Side-chain swaps in a minibinder against YabP

A phenylalanine on a beta strand was the only aromatic residue in the site on the target, the sporulation protein YabP from Bacillota. Around it lay valines, leucines and several polar or charged side chains, facing a 66-residue minibinder. Every binding outcome here came from computed assessments of predicted structures, and neither was measured.

Target sequence: MNDDLANLGQNIILEDRSKLSISGVEQVDNFNENTISLGTVRGGITIKGEDLNISKLNLEDGNVIIDGTINSITYINKEATGGKGGGFLGKMFK

Starting binder: QEIEYDEDELIEIFRKEYEEEGSLSENSGAILIIQFFNKQGIPLSLTEYKEIYEEIAEKVLEEVLQ

The two are predicted to dock like this:
């Protein structure tokens, strides 16, 4: 069995619109009962909802569990090097 | 890297958690730290949280073992 499927990507699992699990979290920016902002290996994520609370944070692997009523989950694309690096990576985004 | 915070206040928060739960877990400690710094508006990476957790938990455990 291939157990290094460290796959690879980020997982977001939402159960019953009330329990949200996100892997690959690198930073917790700020949060309150209506908004949670995270920095992740795949970019920023903003969660909007009601009665939001971070109920679990695994510091070893960056898995975060959020409880509450989830209204939206939005990725925020970071401007990688769009336009300012000049050279070789600026073209990636436009 | 040089995050300034009231260490004694955070130690007290951890101590209360230990008294309430009978143990000090990494998960509960991490949540306490996130809430503590969120009130101050200081975003931290998980690496920074882990470093702070290890330092504070060690100090609290030293108190209860002595």
């Amino acid at each position: 069995m291939n157990d290094d499927l460290a796959n690879l990507g980020q997982n977001i699992i939402l159960e019953d619109r009330s329990k949200l699990s996100i892997s690959g979290v690198e930073q917790v920016d700020n949060f309150n009962e209506n908004t949670i902002s995270l920095g992740t290996v795949r970019g920023g994520i903003t969660i909007k909802g009601e009665d939001l609370n971070i109920s679990k944070l695994n510091l070893e692997d960056g898995n975060v569990i959020i409880d509450g009523t989830i209204n939206s989950i939005t990725y925020i694309n970071k401007e990688a090097t769009g336009g300012k690096g000049g050279g070789f990576l600026g073209k990636m985004f436009k | 890297q040089e995050i300034e915070y009231d260490e004694d206040e955070l130690i007290e928060i951890f101590r209360k958690e230990y008294e309430e739960e009978g143990s000090l877990s990494e998960n509960s400690g991490a949540i306490l730290i996130i809430q503590f710094f969120n009130k101050q508006g200081i975003p931290l990476s998980l690496t920074e949280y882990k470093e702070i957790y290890e330092e504070i938990a060690e100090k609290v455990l030293e108190e209860v073992l002595q």

On the binder's second helix, Glu26, Ala30, Ile31 and Ile34 together covered target Val28, Phe31, Ser55, Lys56, Leu57 and Leu59, while binder Asn27 and Asn38 hydrogen-bonded to the target backbone. Binder Leu44, in the following loop, and Leu46, on the third helix, made main-chain hydrogen bonds with target Val28 and Glu26, respectively. Further along, binder Tyr49 rested on target Val28, and binder Lys50 formed a salt bridge with target Glu60. Each trial was built on the best design so far, called the baseline, and compared with it.

Trial 1 combined I34A and L46I, and the modelled interface improved. Binder Ile34 had reached target Val28, Phe31 and Leu57, whereas alanine met only Phe31. Binder Ile46 kept the main-chain bond to target Glu26 but traded target Val25, Leu57 and Gly62 for Leu59. Binder Pro43 also gained target Gln27, and binder Tyr49 gained target Leu59. The smaller residue at 34 may have let the helices settle differently, although neither swap was tested alone. Both entered the baseline.

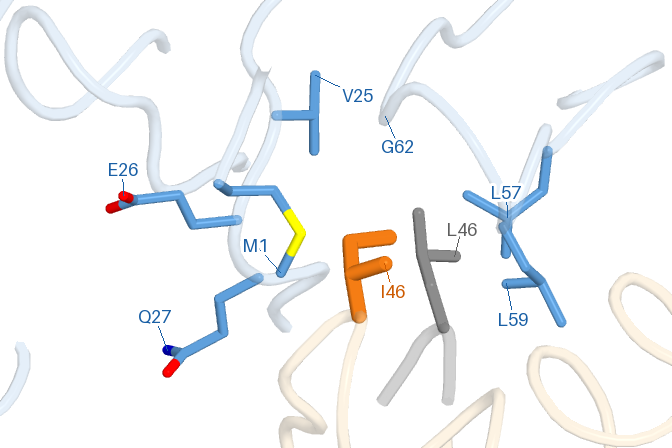
L46I beside target Val25, Glu26, Leu57 and Leu59, with the old side chain in gray, the new one in orange and target residues in blue. The close-ups each come from a single predicted structure, whose polar contacts are dashed; the text counts only contacts that most of the models share.

Trial 2 paired I31Y with L44M. The predicted effect was strongly negative. Binder Ile31 had lain against target Ser55, and binder Leu44 had bonded to target Val28 through its backbone, but the variant could not be placed reliably on the target. Tyrosine may have been too bulky beside the strand, though there was no dependable structure to check this against.

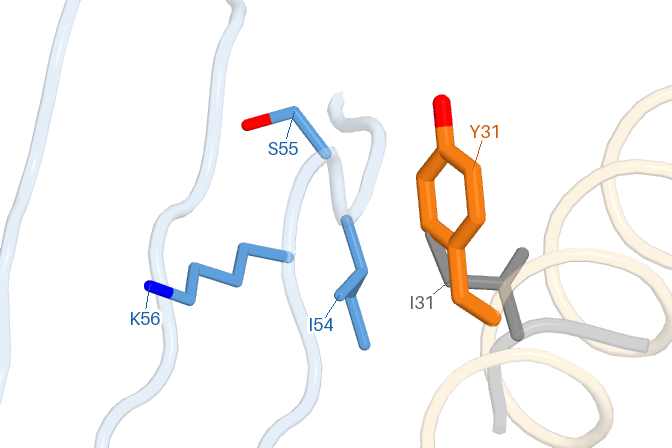
I31Y near target Ile54, Ser55 and Lys56.

With E26L and A34G, trial 3 was far less likely to bind, by the model. No trustworthy arrangement of the complex emerged. Binder Glu26 had touched target Leu59 while sitting near the like charge of target Glu60, so leucine looked reasonable on chemistry alone. Glycine at 34, however, removed the methyl group that met target Phe31, and it tends to destabilize helices. Either swap could have been responsible.

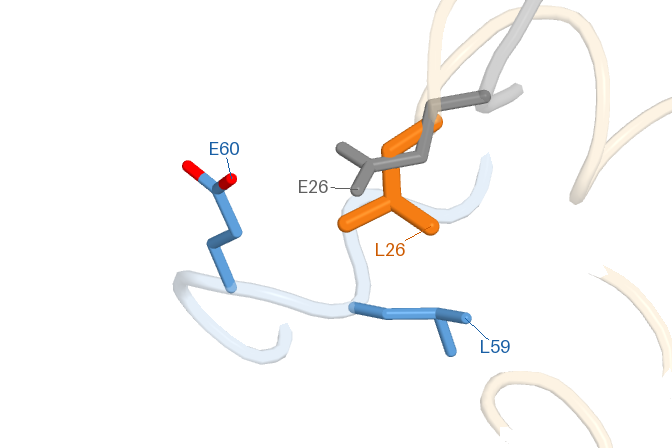
E26L next to target Leu59 and Glu60.

Trial 4 introduced A34Y and T47I, a pair expected to hurt binding badly. The binder's placement was again uncertain. Binder Thr47, on the third helix, had made no consistent contact, whereas Ala34 faced target Phe31 directly. Crowding by a large ring at 34 was therefore the more plausible cause, though an unproven one.

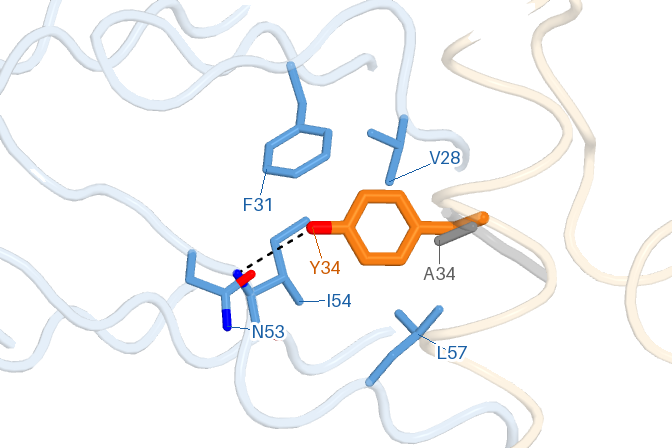
A34Y among target Val28, Phe31, Ile54 and Leu57.

Trial 5 made the single swap Y49M, and the predicted effect was positive. Methionine met the same target residues as the tyrosine had: Val28, Leu57 and Leu59. Elsewhere, binder Gln35 gained target Phe31, and binder Ile46 reached target Val25. A flexible, nonpolar chain probably fitted this aliphatic patch better than a rigid ring with a hydroxyl group. Met49 was carried forward.

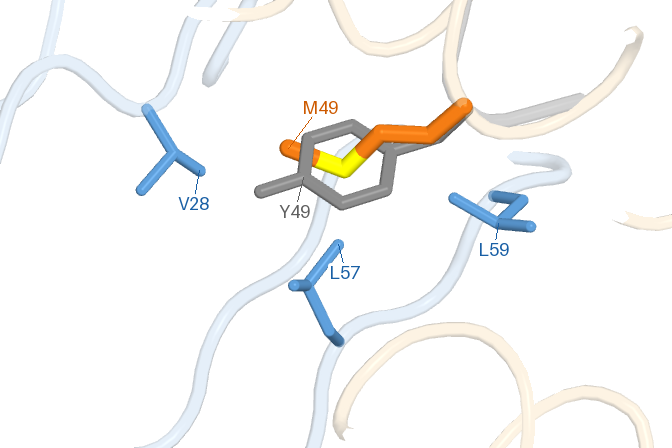
Y49M against target Val28, Leu57 and Leu59.

In trial 6, E26D and L44K went in together, and the modelled interface deteriorated. Aspartate, one carbon shorter than glutamate, no longer held target Leu59. Binder Lys44 preserved the main-chain bond to target Val28. The lost cover over the target leucine offered the simplest explanation, but a cost from the new charge in the loop could not be excluded.

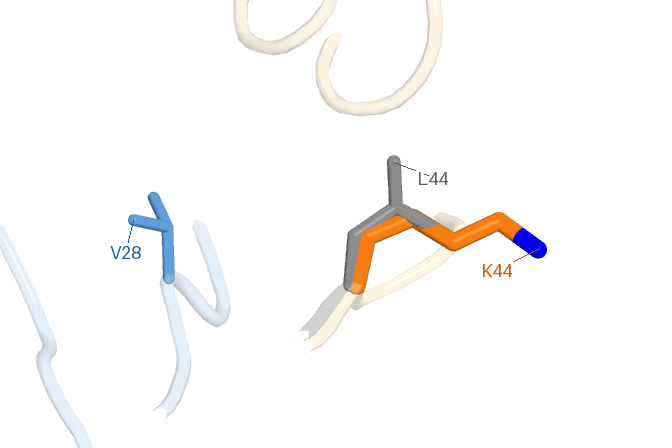
L44K beside target Val28.

Trial 7, L44F with K50E, was predicted to diminish binding sharply. Binder Phe44 kept the backbone bond and added side-chain contact with target Val28, while binder Met49 lost its own contact there. Binder Glu50 still leaned on target Leu59, but the salt bridge to target Glu60 was gone. Reversing the charge near that carboxylate probably mattered, and the ring may also have competed with the methionine for space.

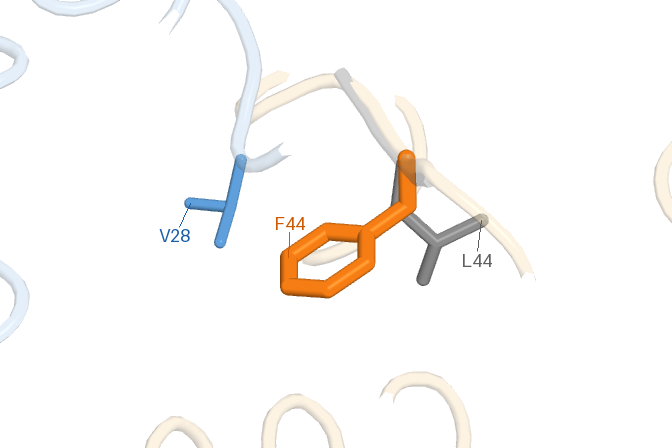
L44F next to target Val28.

The swaps in trial 8 were A30F and I42P, which left the design much less likely to bind, by the model. It found no reliable position on the target. Binder Ala30 had nestled against target Leu57 and Leu59, where a phenyl ring may not have fitted. Binder Ile42 had only grazed target Asp29, but proline could have distorted the loop leading into the main-chain bonds.

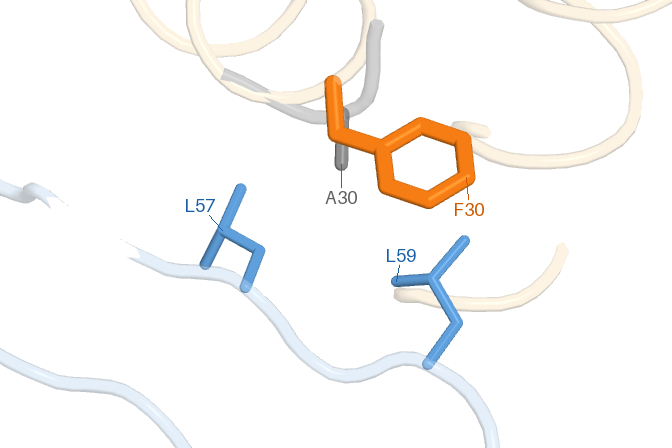
A30F facing target Leu57 and Leu59.

Trial 9 tested I31F and A34V, and the modelled interface deteriorated greatly. Binder Phe31 added target Ile54 to the existing contact with Ser55, and binder Val34 reached target Leu57 as well as the target's Phe31. Binder Gln35 gained a hydrogen bond to target Asn53, but binder Asn27 lost one to the backbone of target Ser55. The two larger side chains may have shifted the helix, at a cost the extra contacts did not repay.

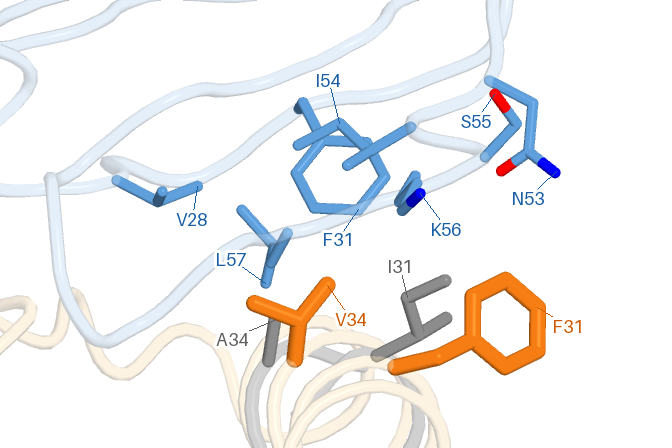
I31F and A34V with target Phe31, Asn53, Ile54, Ser55 and Leu57.

Trial 10 changed neighboring loop residues with L44V and S45R, and this was predicted to boost binding. Binder Val44 retained the main-chain bond to target Val28. Where serine had only brushed target Glu26 and Gln27, arginine lay against Gln27, and binder Asn38 gained target Asn30. Valine favors an extended backbone, which may have suited pairing with a strand, while arginine offered more surface. Their contributions could not be separated, and both joined the baseline.

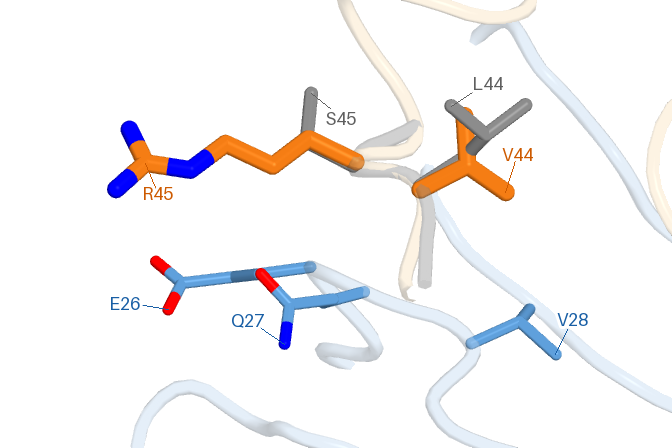
L44V and S45R along target Glu26, Gln27 and Val28.

For trial 11, I31N plus K50F, the predicted effect was large and negative. Binder Asn31 only skimmed target Ile54, Ser55 and Leu57, where isoleucine had sat firmly on Ser55. Binder Phe50 kept target Leu59 but could not form the salt bridge with target Glu60. As in trial 7, covering the leucine seemed to be only part of the lysine's job, although looser packing at 31 may have contributed too.

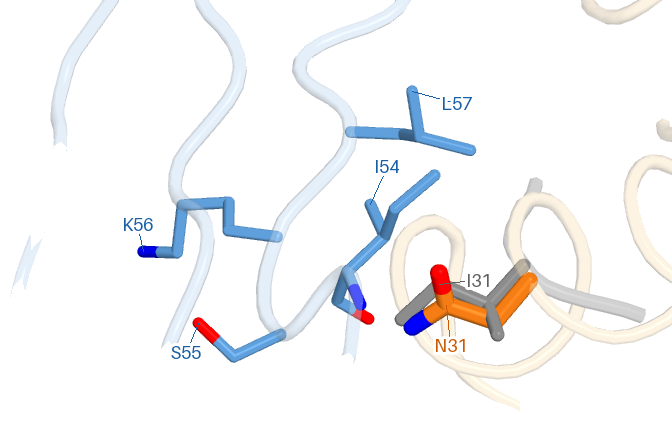
I31N opposite target Ile54, Ser55, Lys56 and Leu57.

Trial 12 made S25T alone, and the modelled interface was essentially unchanged. Neither serine nor threonine at this binder loop position held a lasting contact with the target, consistent with a conservative swap outside the interface. The baseline kept serine.

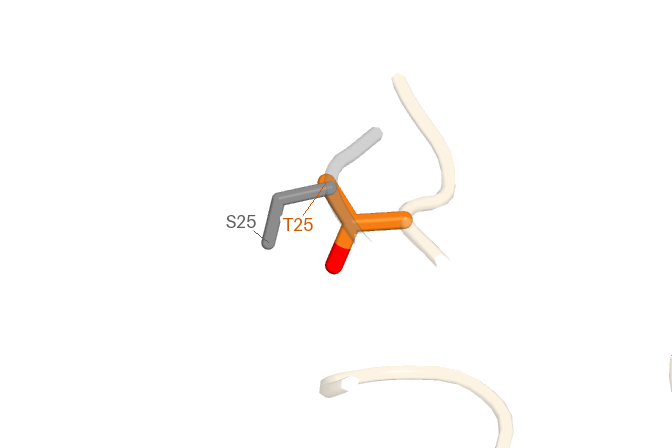
S25T in a binder loop, with no target residue near enough to draw.

Trial 13 brought in R45T and Y53M, which together were expected to hurt. Binder Thr45 still met target Gln27, and binder Met53, on the third helix, made fuller contact with target Leu59 than tyrosine had. Binder Ile31 gained target Ile54, but binder Glu26 lost target Leu59. These mixed changes did not clearly explain the result.

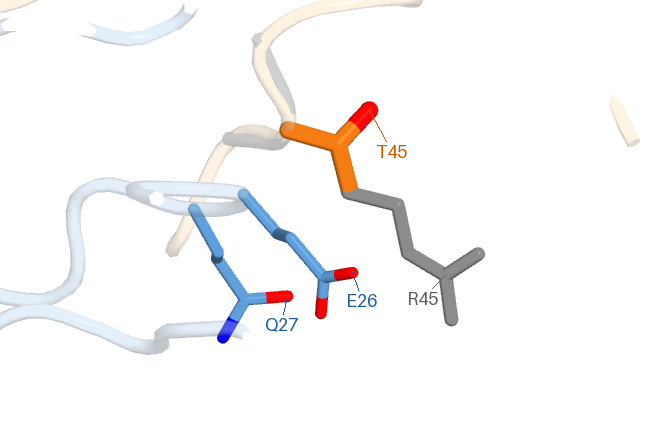
R45T beside target Glu26 and Gln27.

After E26D and A34L in trial 14, the design was less likely to bind, by the model. Aspartate again lost target Leu59. Binder Leu34 spread across target Val28, Phe31 and Ile54, and binder Ile31 moved from target Ser55 to Ile54 and Lys56. Binder Tyr53 gained target Leu59, while binder Gln35 and Met49 lost target Phe31 and Val28, respectively. The rearrangement suggested that leucine won its contacts at its neighbors' expense, though the aspartate may have shared the blame.

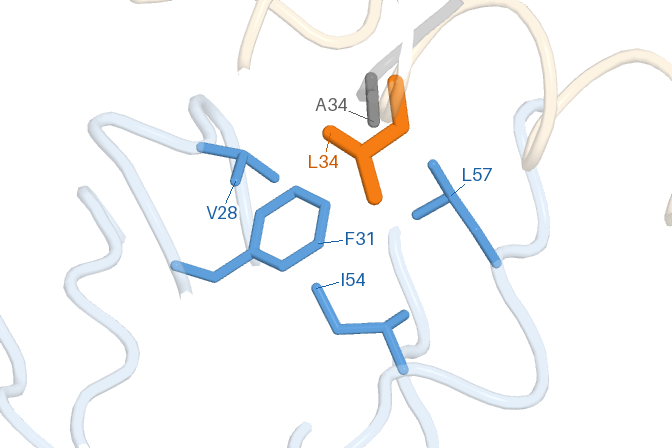
A34L amid target Val28, Phe31, Ile54 and Leu57.

Trial 15 combined Q1S and E55K, and the pair was expected to help. Neither the binder's first residue nor its position 55, on the third helix, made a persistent target contact before or after, so contacts did not explain the gain. Reducing the acidic binder's net negative charge may have eased its approach to an acidic site. Both swaps were kept.

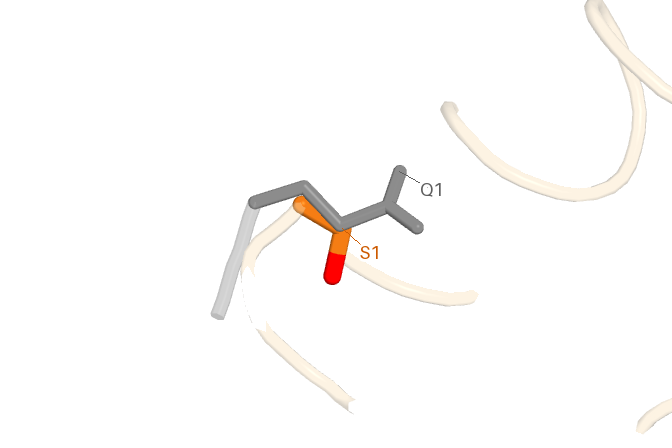
Q1S at the binder's amino terminus, with no target residue close enough to show.

Trial 16 paired I33L with E48D, and the predicted effect was about neutral. These binder positions, on the second and third helices, engaged the target steadily in neither form. Binder Glu26 gained contact with target Glu60 and binder Ile46 with target Leu57, while binder Met49 lost target Val28. The shifts may have offset one another, and the baseline stood.

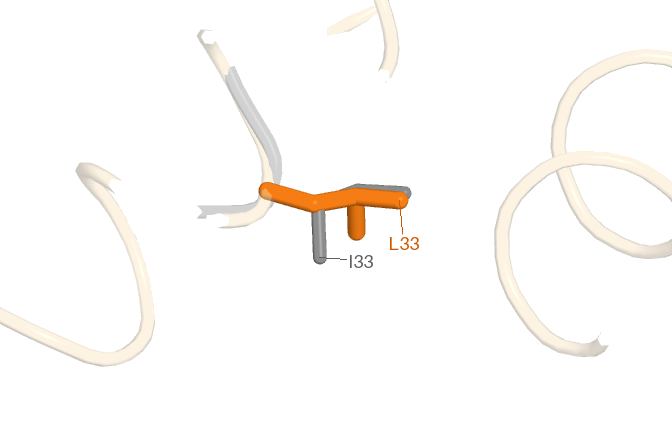
I33L on the binder's second helix, with no target residue within drawing range.

The best design was the one from trial 15, carrying Q1S, I34A, L44V, S45R, L46I, Y49M and E55K. By the model, it was far more likely to bind than the starting design, and its interface was predicted with confidence.

Final binder: SEIEYDEDELIEIFRKEYEEEGSLSENSGAILIAQFFNKQGIPVRITEMKEIYEKIAEKVLEEVLQ

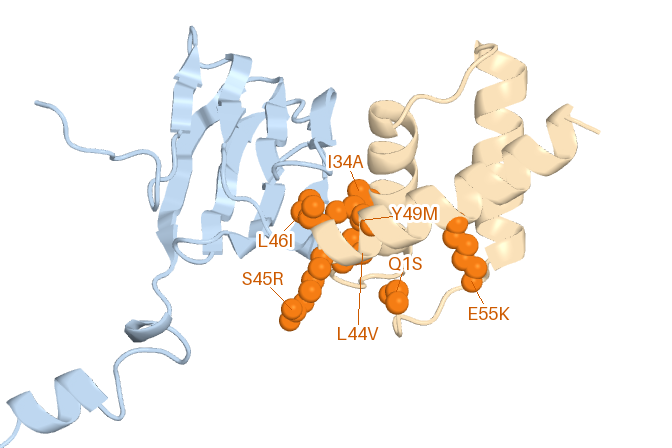
The whole final complex, with the target in pale blue, the binder in pale orange and side chains that differ from the start as orange spheres.

The predictions favored a binder that covered target Val28, Phe31, Leu57 and Leu59 with nonpolar side chains of modest size: alanine at binder positions 30 and 34, isoleucine at 46 and a flexible methionine at 49, with binder Ile31 alongside on target Ser55. Only the methionine's predicted benefit was isolated by a single swap.

Around that patch, the favored design gripped the target backbone through binder Asn27 and Asn38 and the main chain of Val44 and Ile46. Long side chains completed the rim, with binder Arg45 on target Gln27, binder Glu26 reaching target Leu59, and binder Lys50 both covering that leucine and pairing with target Glu60. The predictions argued against aromatic rings at binder positions 30, 31 and 34, glycine or larger aliphatic residues in place of Ala34, shortening Glu26, and giving up the positive charge at 50. Each of those cautions rested on paired swaps, so each remained an inference.